# Changing a nanobody against 4a-hydroxytetrahydrobiopterin dehydratase

The surface this nanobody covers consists mainly of a helix, where acidic and hydrophobic side chains lie side by side, and a short strand near the C-terminus. It belongs to a 4a-hydroxytetrahydrobiopterin dehydratase from an unclassified member of the Flavobacteriaceae.

Target sequence: MEPLKRKYSFSSFEEAIVFIDQVAPIFSRENHHPQITNFYNTVEFVYFTTSANNTVTELDHKIANEVESSYKTLIRQS

Starting nanobody: QVQLQESGGGLVQSGGSLRLSCAASRNISSLFAMGWYRQAPGNQRELVASILSDGRTLYVDSVKGRFTISRDIAENTVYLQMNSLNPEDTAVYYCKGLELTRGGFDGYWGKGTQVTVSS

Computed backbone of the complex, before any changes:
Amino acid sequence: MEPLKRKYSFSSFEEAIVFIDQVAPIFSRENHHPQITNFYNTVEFVYFTTSANNTVTELDHKIANEVESSYKTLIRQS
Amino acid sequence: QVQLQESGGGLVQSGGSLRLSCAASRNISSLFAMGWYRQAPGNQRELVASILSDGRTLYVDSVKGRFTISRDIAENTVYLQMNSLNPEDTAVYYCKGLELTRGGFDGYWGKGTQVTVSS
Repeated sequence: MEPLKRKYSFSSFEEAIVFIDQVAPIFSRENHHPQITNFYNTVEFVYFTTSANNTVTELDHKIANEVESSYKTLIRQS
Repeated sequence: QVQLQESGGGLVQSGGSLRLSCAASRNISSLFAMGWYRQAPGNQRELVASILSDGRTLYVDSVKGRFTISRDIAENTVYLQMNSLNPEDTAVYYCKGLELTRGGFDGYWGKGTQVTVSS
């Protein structure tokens, strides 16, 4: 199975962390958490469902889409 | 522990303006980000604007050009100037501060202030 991965870039480390903080409630609301990797100004989410033998489920897609929508609405200013 | 206290909410007509304030109990320059979030009834709490430790700002697209986040480090206060308000801006507005820790980061919330925009 191909994992469901989404990677996002920001202008700084702090912006990346603010984004993680912005989307974290989605994971808590669903009680369903991706692997989150932050490296400097990037964040990668890897979505899968451990109770479904680490496959990608409809819940993974729902959450990934909600995170993507949050990213698209974010506008950065200096 | 950081304590945050919002003020400035209220009832305003569409097209009007409000200025929210968030007073922090300690030096806000030690927080790597401070921001405003809002929650309308039936919705999830969402980011509105954030100001980073280096002074850079972030906005969601629905408020860009209408809202301005700013800070006064000497007063340990962050502001949200809200102009051209419309009924879609009606929500409880929360202040949040972010602090780096050894294990990641911690967030501190204010209690919220109601903003109601009448048509």

Every structure and binding effect described here is computed, and none is measured. Residues are numbered sequentially along each chain, without an antibody numbering scheme. The helix spans target F13 to R29, and the strand L74 to R76. All changes are in the nanobody, and each mutant is compared with its parent, the best design up to that point.

## L98V

L98, in CDR3, rests against target V18 and D21. The predicted annotation for L98V is strongly affinity-reducing. The model cannot place this mutant reliably on the target. Valine is shorter and branches close to the backbone, so it may fail to reach the helix.

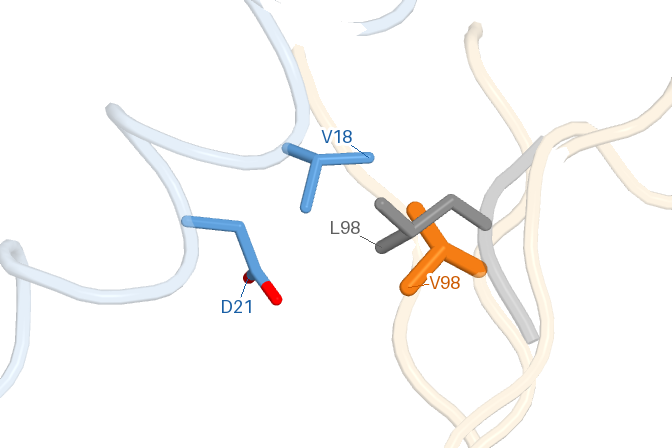
L98V beside target V18 and D21, with the old side chain gray, the new one orange and target residues blue. These views use one predicted model apiece and draw its polar contacts as dashes; the text follows the consensus of the predictions, so the two can differ.

## R56K and L58Q

In CDR2, R56 hydrogen-bonds to target S11 and touches S78, while L58 lies against target E15, V18 and R76. On this prediction, the pair would make binding weaker. No dependable complex emerges. A polar glutamine may sit poorly against V18, though the two changes cannot be separated here.

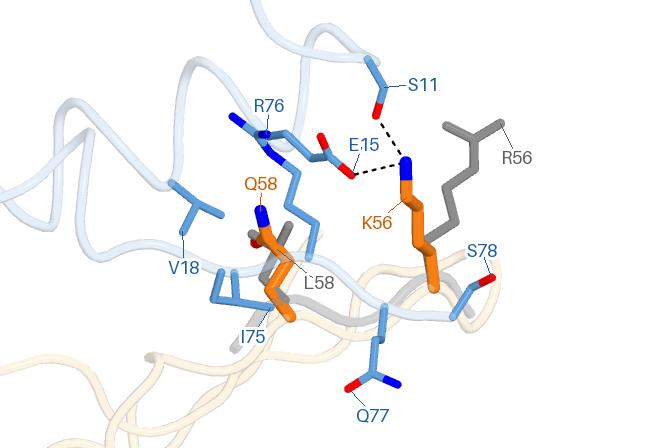
R56K and L58Q near target S11, E15, V18 and R76.

## F32Y

F32, in CDR1, contacts target E14 and I17. With the parent as the baseline, F32Y lowers predicted affinity. The binding geometry becomes uncertain. Only a hydroxyl has been added, which suggests that this spot has little room for extra bulk or for a partly buried polar group.

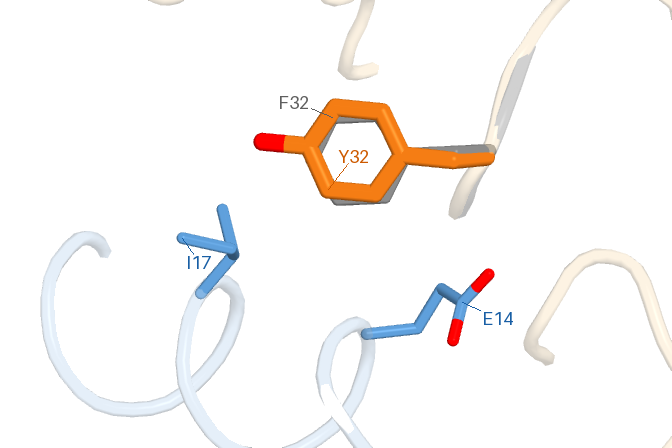
F32Y with target E14 and I17.

## F32W and R56L

This mutant enlarges the ring that meets target E14 and I17, and replaces the arginine that bonds to target S11. Modelled binding is diminished, and no trustworthy arrangement is found. Tryptophan may crowd the helix, and leucine cannot make the side-chain hydrogen bond. Either could be responsible.

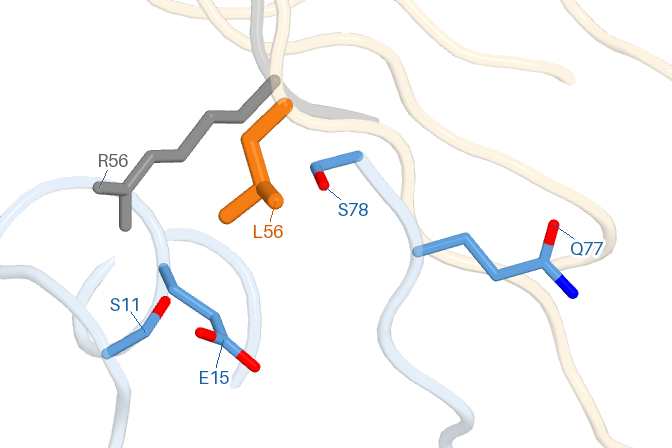
R56L near target S11, E15, Q77 and S78.

## L98R

Arginine replaces the leucine lying over target V18 and D21. The computed annotation is affinity-neutral. R98 leans on target I17 and forms a salt bridge with D21, while framework Q44 loses its hydrogen bond to target R29. A long, charged side chain can apparently make up for leucine's contacts, and the parent stays.

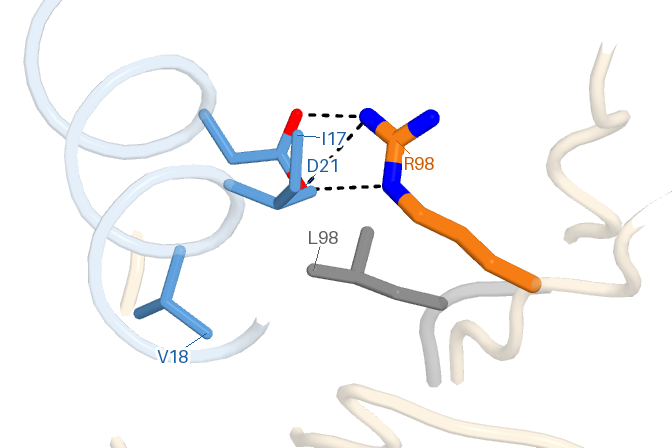
L98R with target I17, V18 and D21.

## L52F and Y59G

In CDR2, L52 touches target E14 and E15. Y59 makes a backbone-to-backbone hydrogen bond with target I75 and lies against Q77. On this prediction, the pair would leave binding about the same.

F52 additionally reaches target V18, but L58 loses that contact and R56 loses its own to S11 and S78, so gains and losses may cancel. G59 keeps the I75 bond, which needs no side chain.

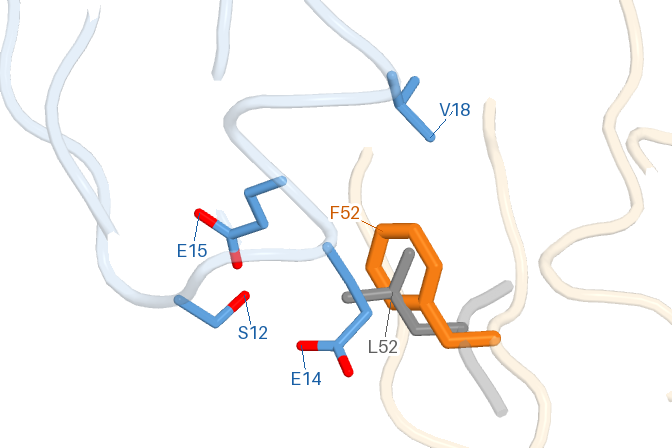
L52F with target E14, E15 and V18.

## L52Y and Y59E

The same positions, facing target E14 and E15 and target I75 and Q77, now receive tyrosine and glutamate. Relative to the parent, predicted affinity falls. The mutant has no well-defined placement. The hydroxyl at 52 may be hard to accommodate, or the added negative charge may suit this acidic site poorly.

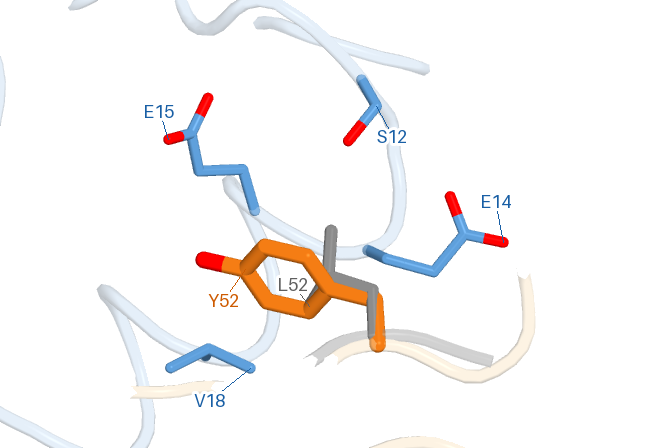
L52Y near target E14, E15 and V18.

## S53G and L58F

S53, in CDR2, only grazes target E14, whereas L58 sits among target E15, V18 and R76. In this mutant, modelled binding is greatly diminished. Where the nanobody would sit is unclear. A rigid ring may not fit between helix and strand, although glycine could also loosen the loop.

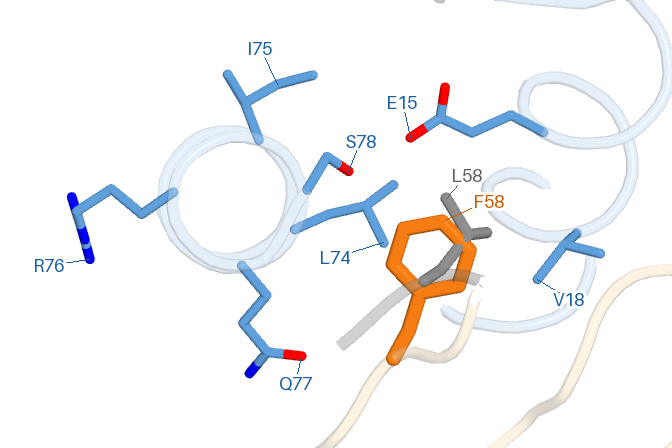
L58F among target E15, V18, L74 and R76.

## K96R and L100Y

In CDR3, K96 forms a salt bridge with target D21, and L100 touches target F13. The predicted annotation for the pair is affinity-enhancing, and this mutant becomes the parent.

R96 keeps the salt bridge. Y100 stays against F13 and adds a hydrogen bond to target E14, while binder F105 loses touch with D21. Tyrosine plausibly suits an aromatic neighbour beside an acid, and arginine pairs well with a carboxylate, but neither change is tested alone.

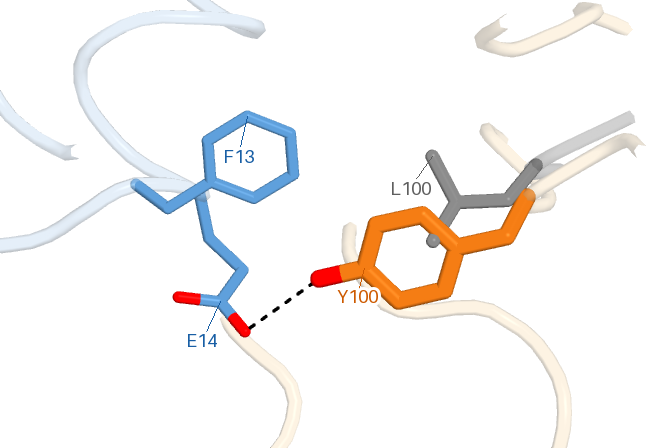
L100Y with target F13 and E14.

## Y59N and F105Y

Y59 lies along target I75 and Q77, and F105, in CDR3, now touches target I17. On this prediction, the two changes would make little difference to binding. Y105 gains a hydrogen bond to target D21. N59 keeps the backbone bond to I75, but both it and framework K64 lose contact with Q77, perhaps offsetting the gain. Neither change is kept.

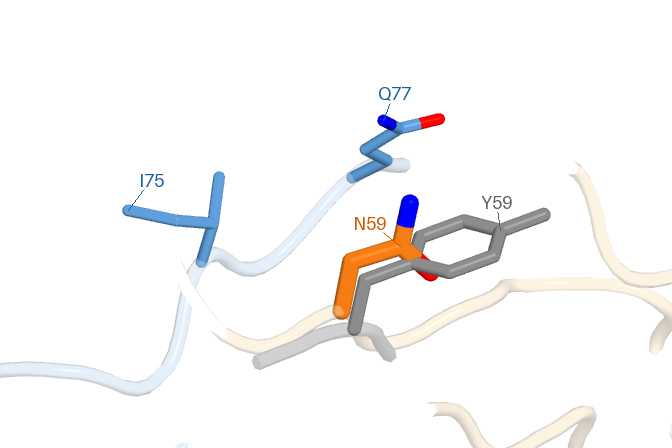
Y59N with target I75 and Q77.

## R56K and F105Y

In the current parent, R56 hydrogen-bonds to target S11 and S12, forms a salt bridge with E15 and touches S78. F105 rests on target I17. The pair keeps predicted affinity near baseline.

K56 merely brushes target Q77 and S78, while Y105 again bonds to D21. Either the new bond compensates or arginine's network is worth less than it appears. This also points, tentatively, to L58Q as the trouble in the earlier R56K mutant.

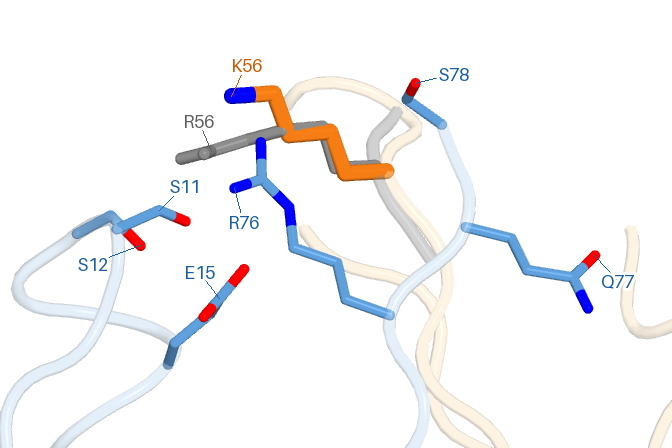
R56K near target S11, S12, E15, Q77 and S78.

## A33F and Y59L

A33, in CDR1, makes only glancing contact with target V18, and Y59 borders target I75 and Q77. Computed binding for this mutant is sharply diminished, with no convincing complex. Since position 59 accepts glycine and asparagine in other mutants, the likelier cause is a large ring forced into alanine's small space.

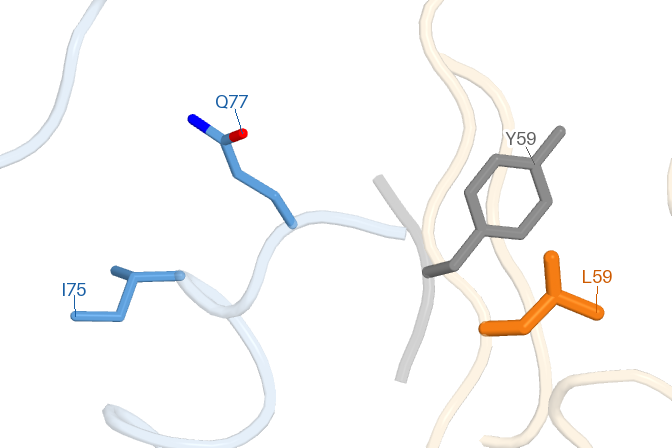
Y59L with target I75 and Q77.

## A33V and Y100H

A33, just within reach of target V18, becomes valine. Y100, which touches target F13 and bonds to E14, becomes histidine. The predicted annotation is affinity-neutral.

V33 settles against E14 and V18, and binder S53 gains hydrogen bonds to E14. However, H100 hardly reaches F13, and L98 loses V18. Modest growth at 33 seems tolerable, with its new contacts possibly balancing those losses.

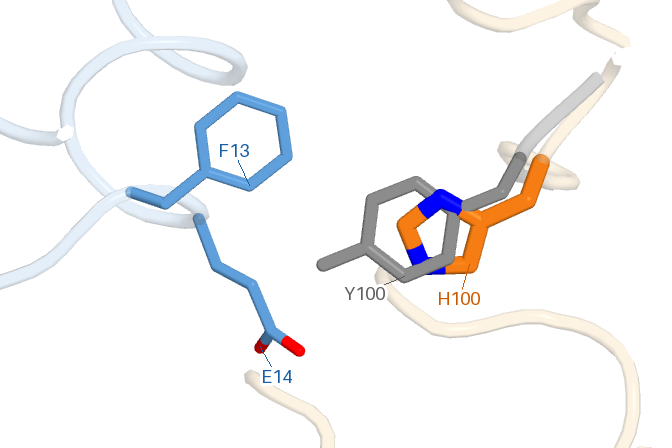
Y100H with target F13 and E14.

## S53Q and T57A

S53 skims target E14, and T57, in CDR2, makes a backbone-to-backbone hydrogen bond with target Q77. On this prediction, binding would be essentially unchanged. Q53 finds no lasting partner, and A57 keeps the backbone bond. Neither original side chain appears to contribute much.

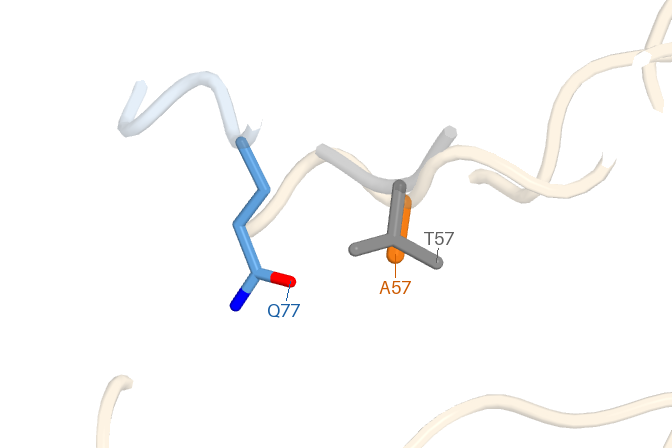
T57A with target Q77.

## L52K and Y59R

Positive charges replace L52, beside target E14 and E15, and Y59, beside target I75 and Q77. Against the parent, the pair lowers predicted affinity.

Both new residues keep the old contacts, yet K52 forms no salt bridge with either glutamate. R56 loses target S78, and K64 loses Q77. Partly burying an unpaired charge may be costly, so nearby acids do not guarantee that lysine will help.

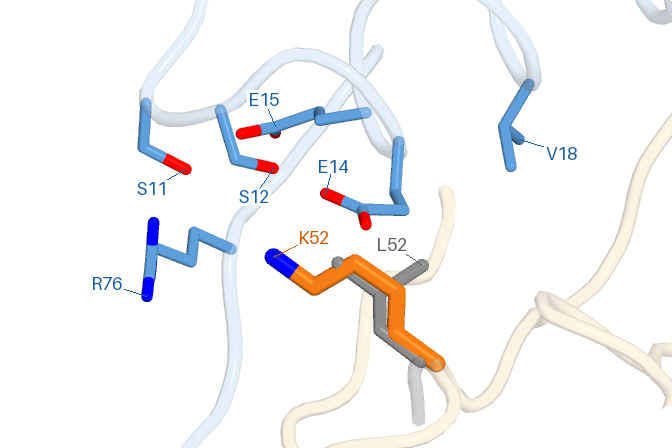
L52K near target E14, E15 and V18.

## T57G

This change removes the side chain from the residue whose backbone bonds to target Q77. Modelled binding is preserved, and the parent stays. The backbone bond survives. S53 gains hydrogen bonds to target E14, while Y100 loses its bond there and R56 leaves target S78, in what looks like an even exchange.

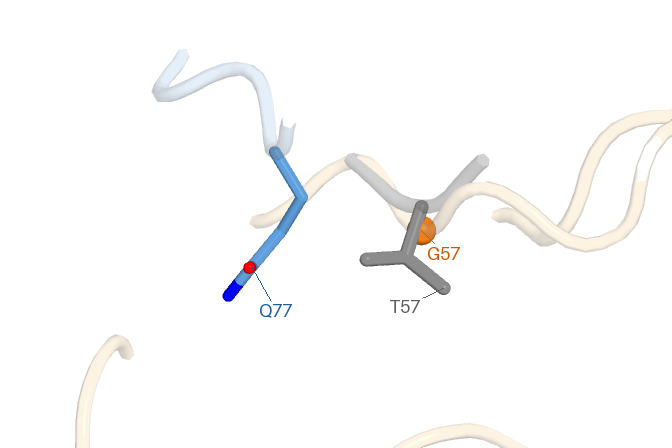
T57G beside target Q77.

## Y59H and L98I

Y59 contacts target I75 and Q77, and L98 covers target V18 and D21. The computed annotation for the pair is affinity-reducing.

H59 retains only the I75 backbone bond. I98 touches D21 but misses V18, and nearby Y100 loses target F13 and E14. Isoleucine, like valine, branches next to the backbone, whereas leucine and arginine do not. That shape may suit position 98 poorly, though Y59H could contribute.

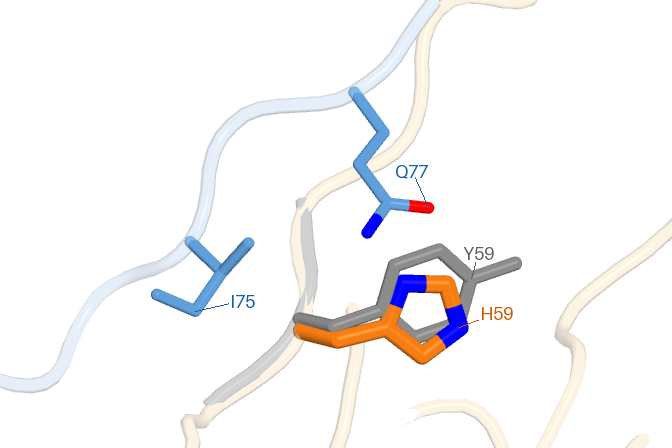
Y59H with target I75 and Q77.

## F32L and Y59N

F32 lies against target E14 and I17, and Y59 against target I75 and Q77. On this prediction, the pair would make binding stronger, and the mutant becomes the parent.

L32 keeps both contacts, and N59 keeps its backbone bond while losing Q77. Y100 now also presses against E14, and F105 reaches target I20 and D21. A smaller residue at 32 may let CDR3 settle closer to the helix, consistent with the poorer predictions for tyrosine and tryptophan. Still, F32L is never tested alone.

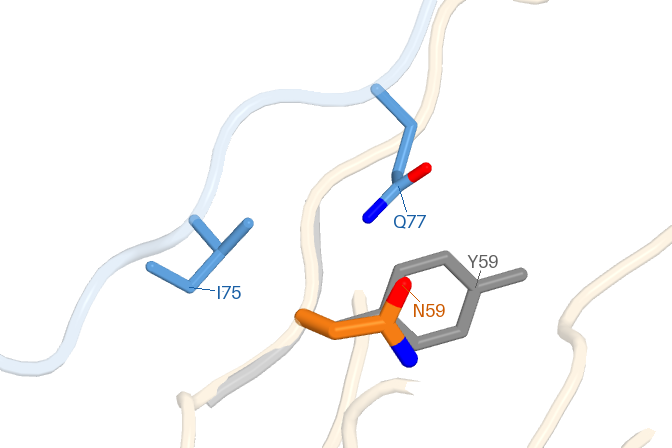
Y59N beside target I75 and Q77.

## T57G with L32 and N59 in place

T57 still bonds through its backbone to target Q77. With the new parent as the baseline, T57G raises predicted affinity, and the change is kept.

G57 holds that bond, and the backbone of framework I69 gains a hydrogen bond to Q77. Removing the threonine side chain may give Q77 room to approach. The same change is neutral in the earlier parent, so its value seems to depend on the surrounding residues.

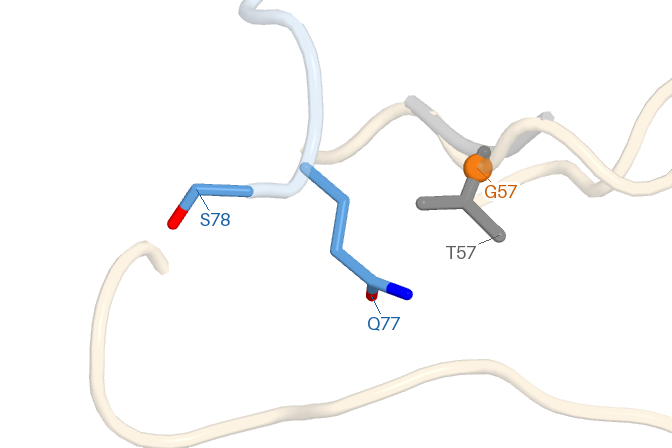
T57G with target Q77 and S78.

## The best design

The last mutant is the best overall, carrying F32L, T57G, Y59N, K96R and L100Y. Its predicted binding is far better than that of the starting nanobody, and its interface is modelled with confidence. In this complex, N59 also hydrogen-bonds to target Q77.

Final nanobody: QVQLQESGGGLVQSGGSLRLSCAASRNISSLLAMGWYRQAPGNQRELVASILSDGRGLNVDSVKGRFTISRDIAENTVYLQMNSLNPEDTAVYYCRGLEYTRGGFDGYWGKGTQVTVSS

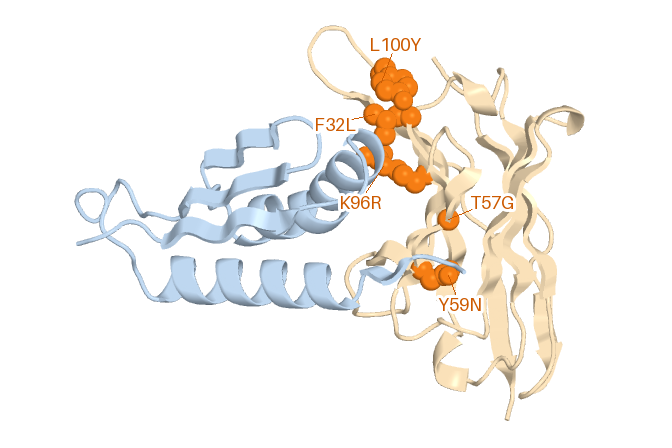
The whole final complex, with the target pale blue, the nanobody pale orange and the side chains that differ from the start as orange spheres.

## What this target wants from a binder

Along the helix, the predictions favor closely fitted hydrophobic side chains: leucine at binder positions 32, 52, 58 and 98, and an aromatic ring at 105. Together these cover target E14, E15, I17, V18, I20 and D21. They also favor well-placed polar partners, with R96 and framework Y37 meeting target D21, and Y100 bonding to E14 while resting on F13.

Along the strand and its flanks, the backbones of binder 57, 59 and 61 bond to target Q77, I75 and T73. Side chains are more negotiable here, and the best prediction combines glycine at 57 with asparagine at 59.

The predictions argue against larger rings at 32 and side chains that branch near the backbone at 98. Less certainly, because these changes come in pairs, they disfavor phenylalanine at 33, glutamine or phenylalanine at 58, tyrosine or lysine at 52, and charged residues at 59.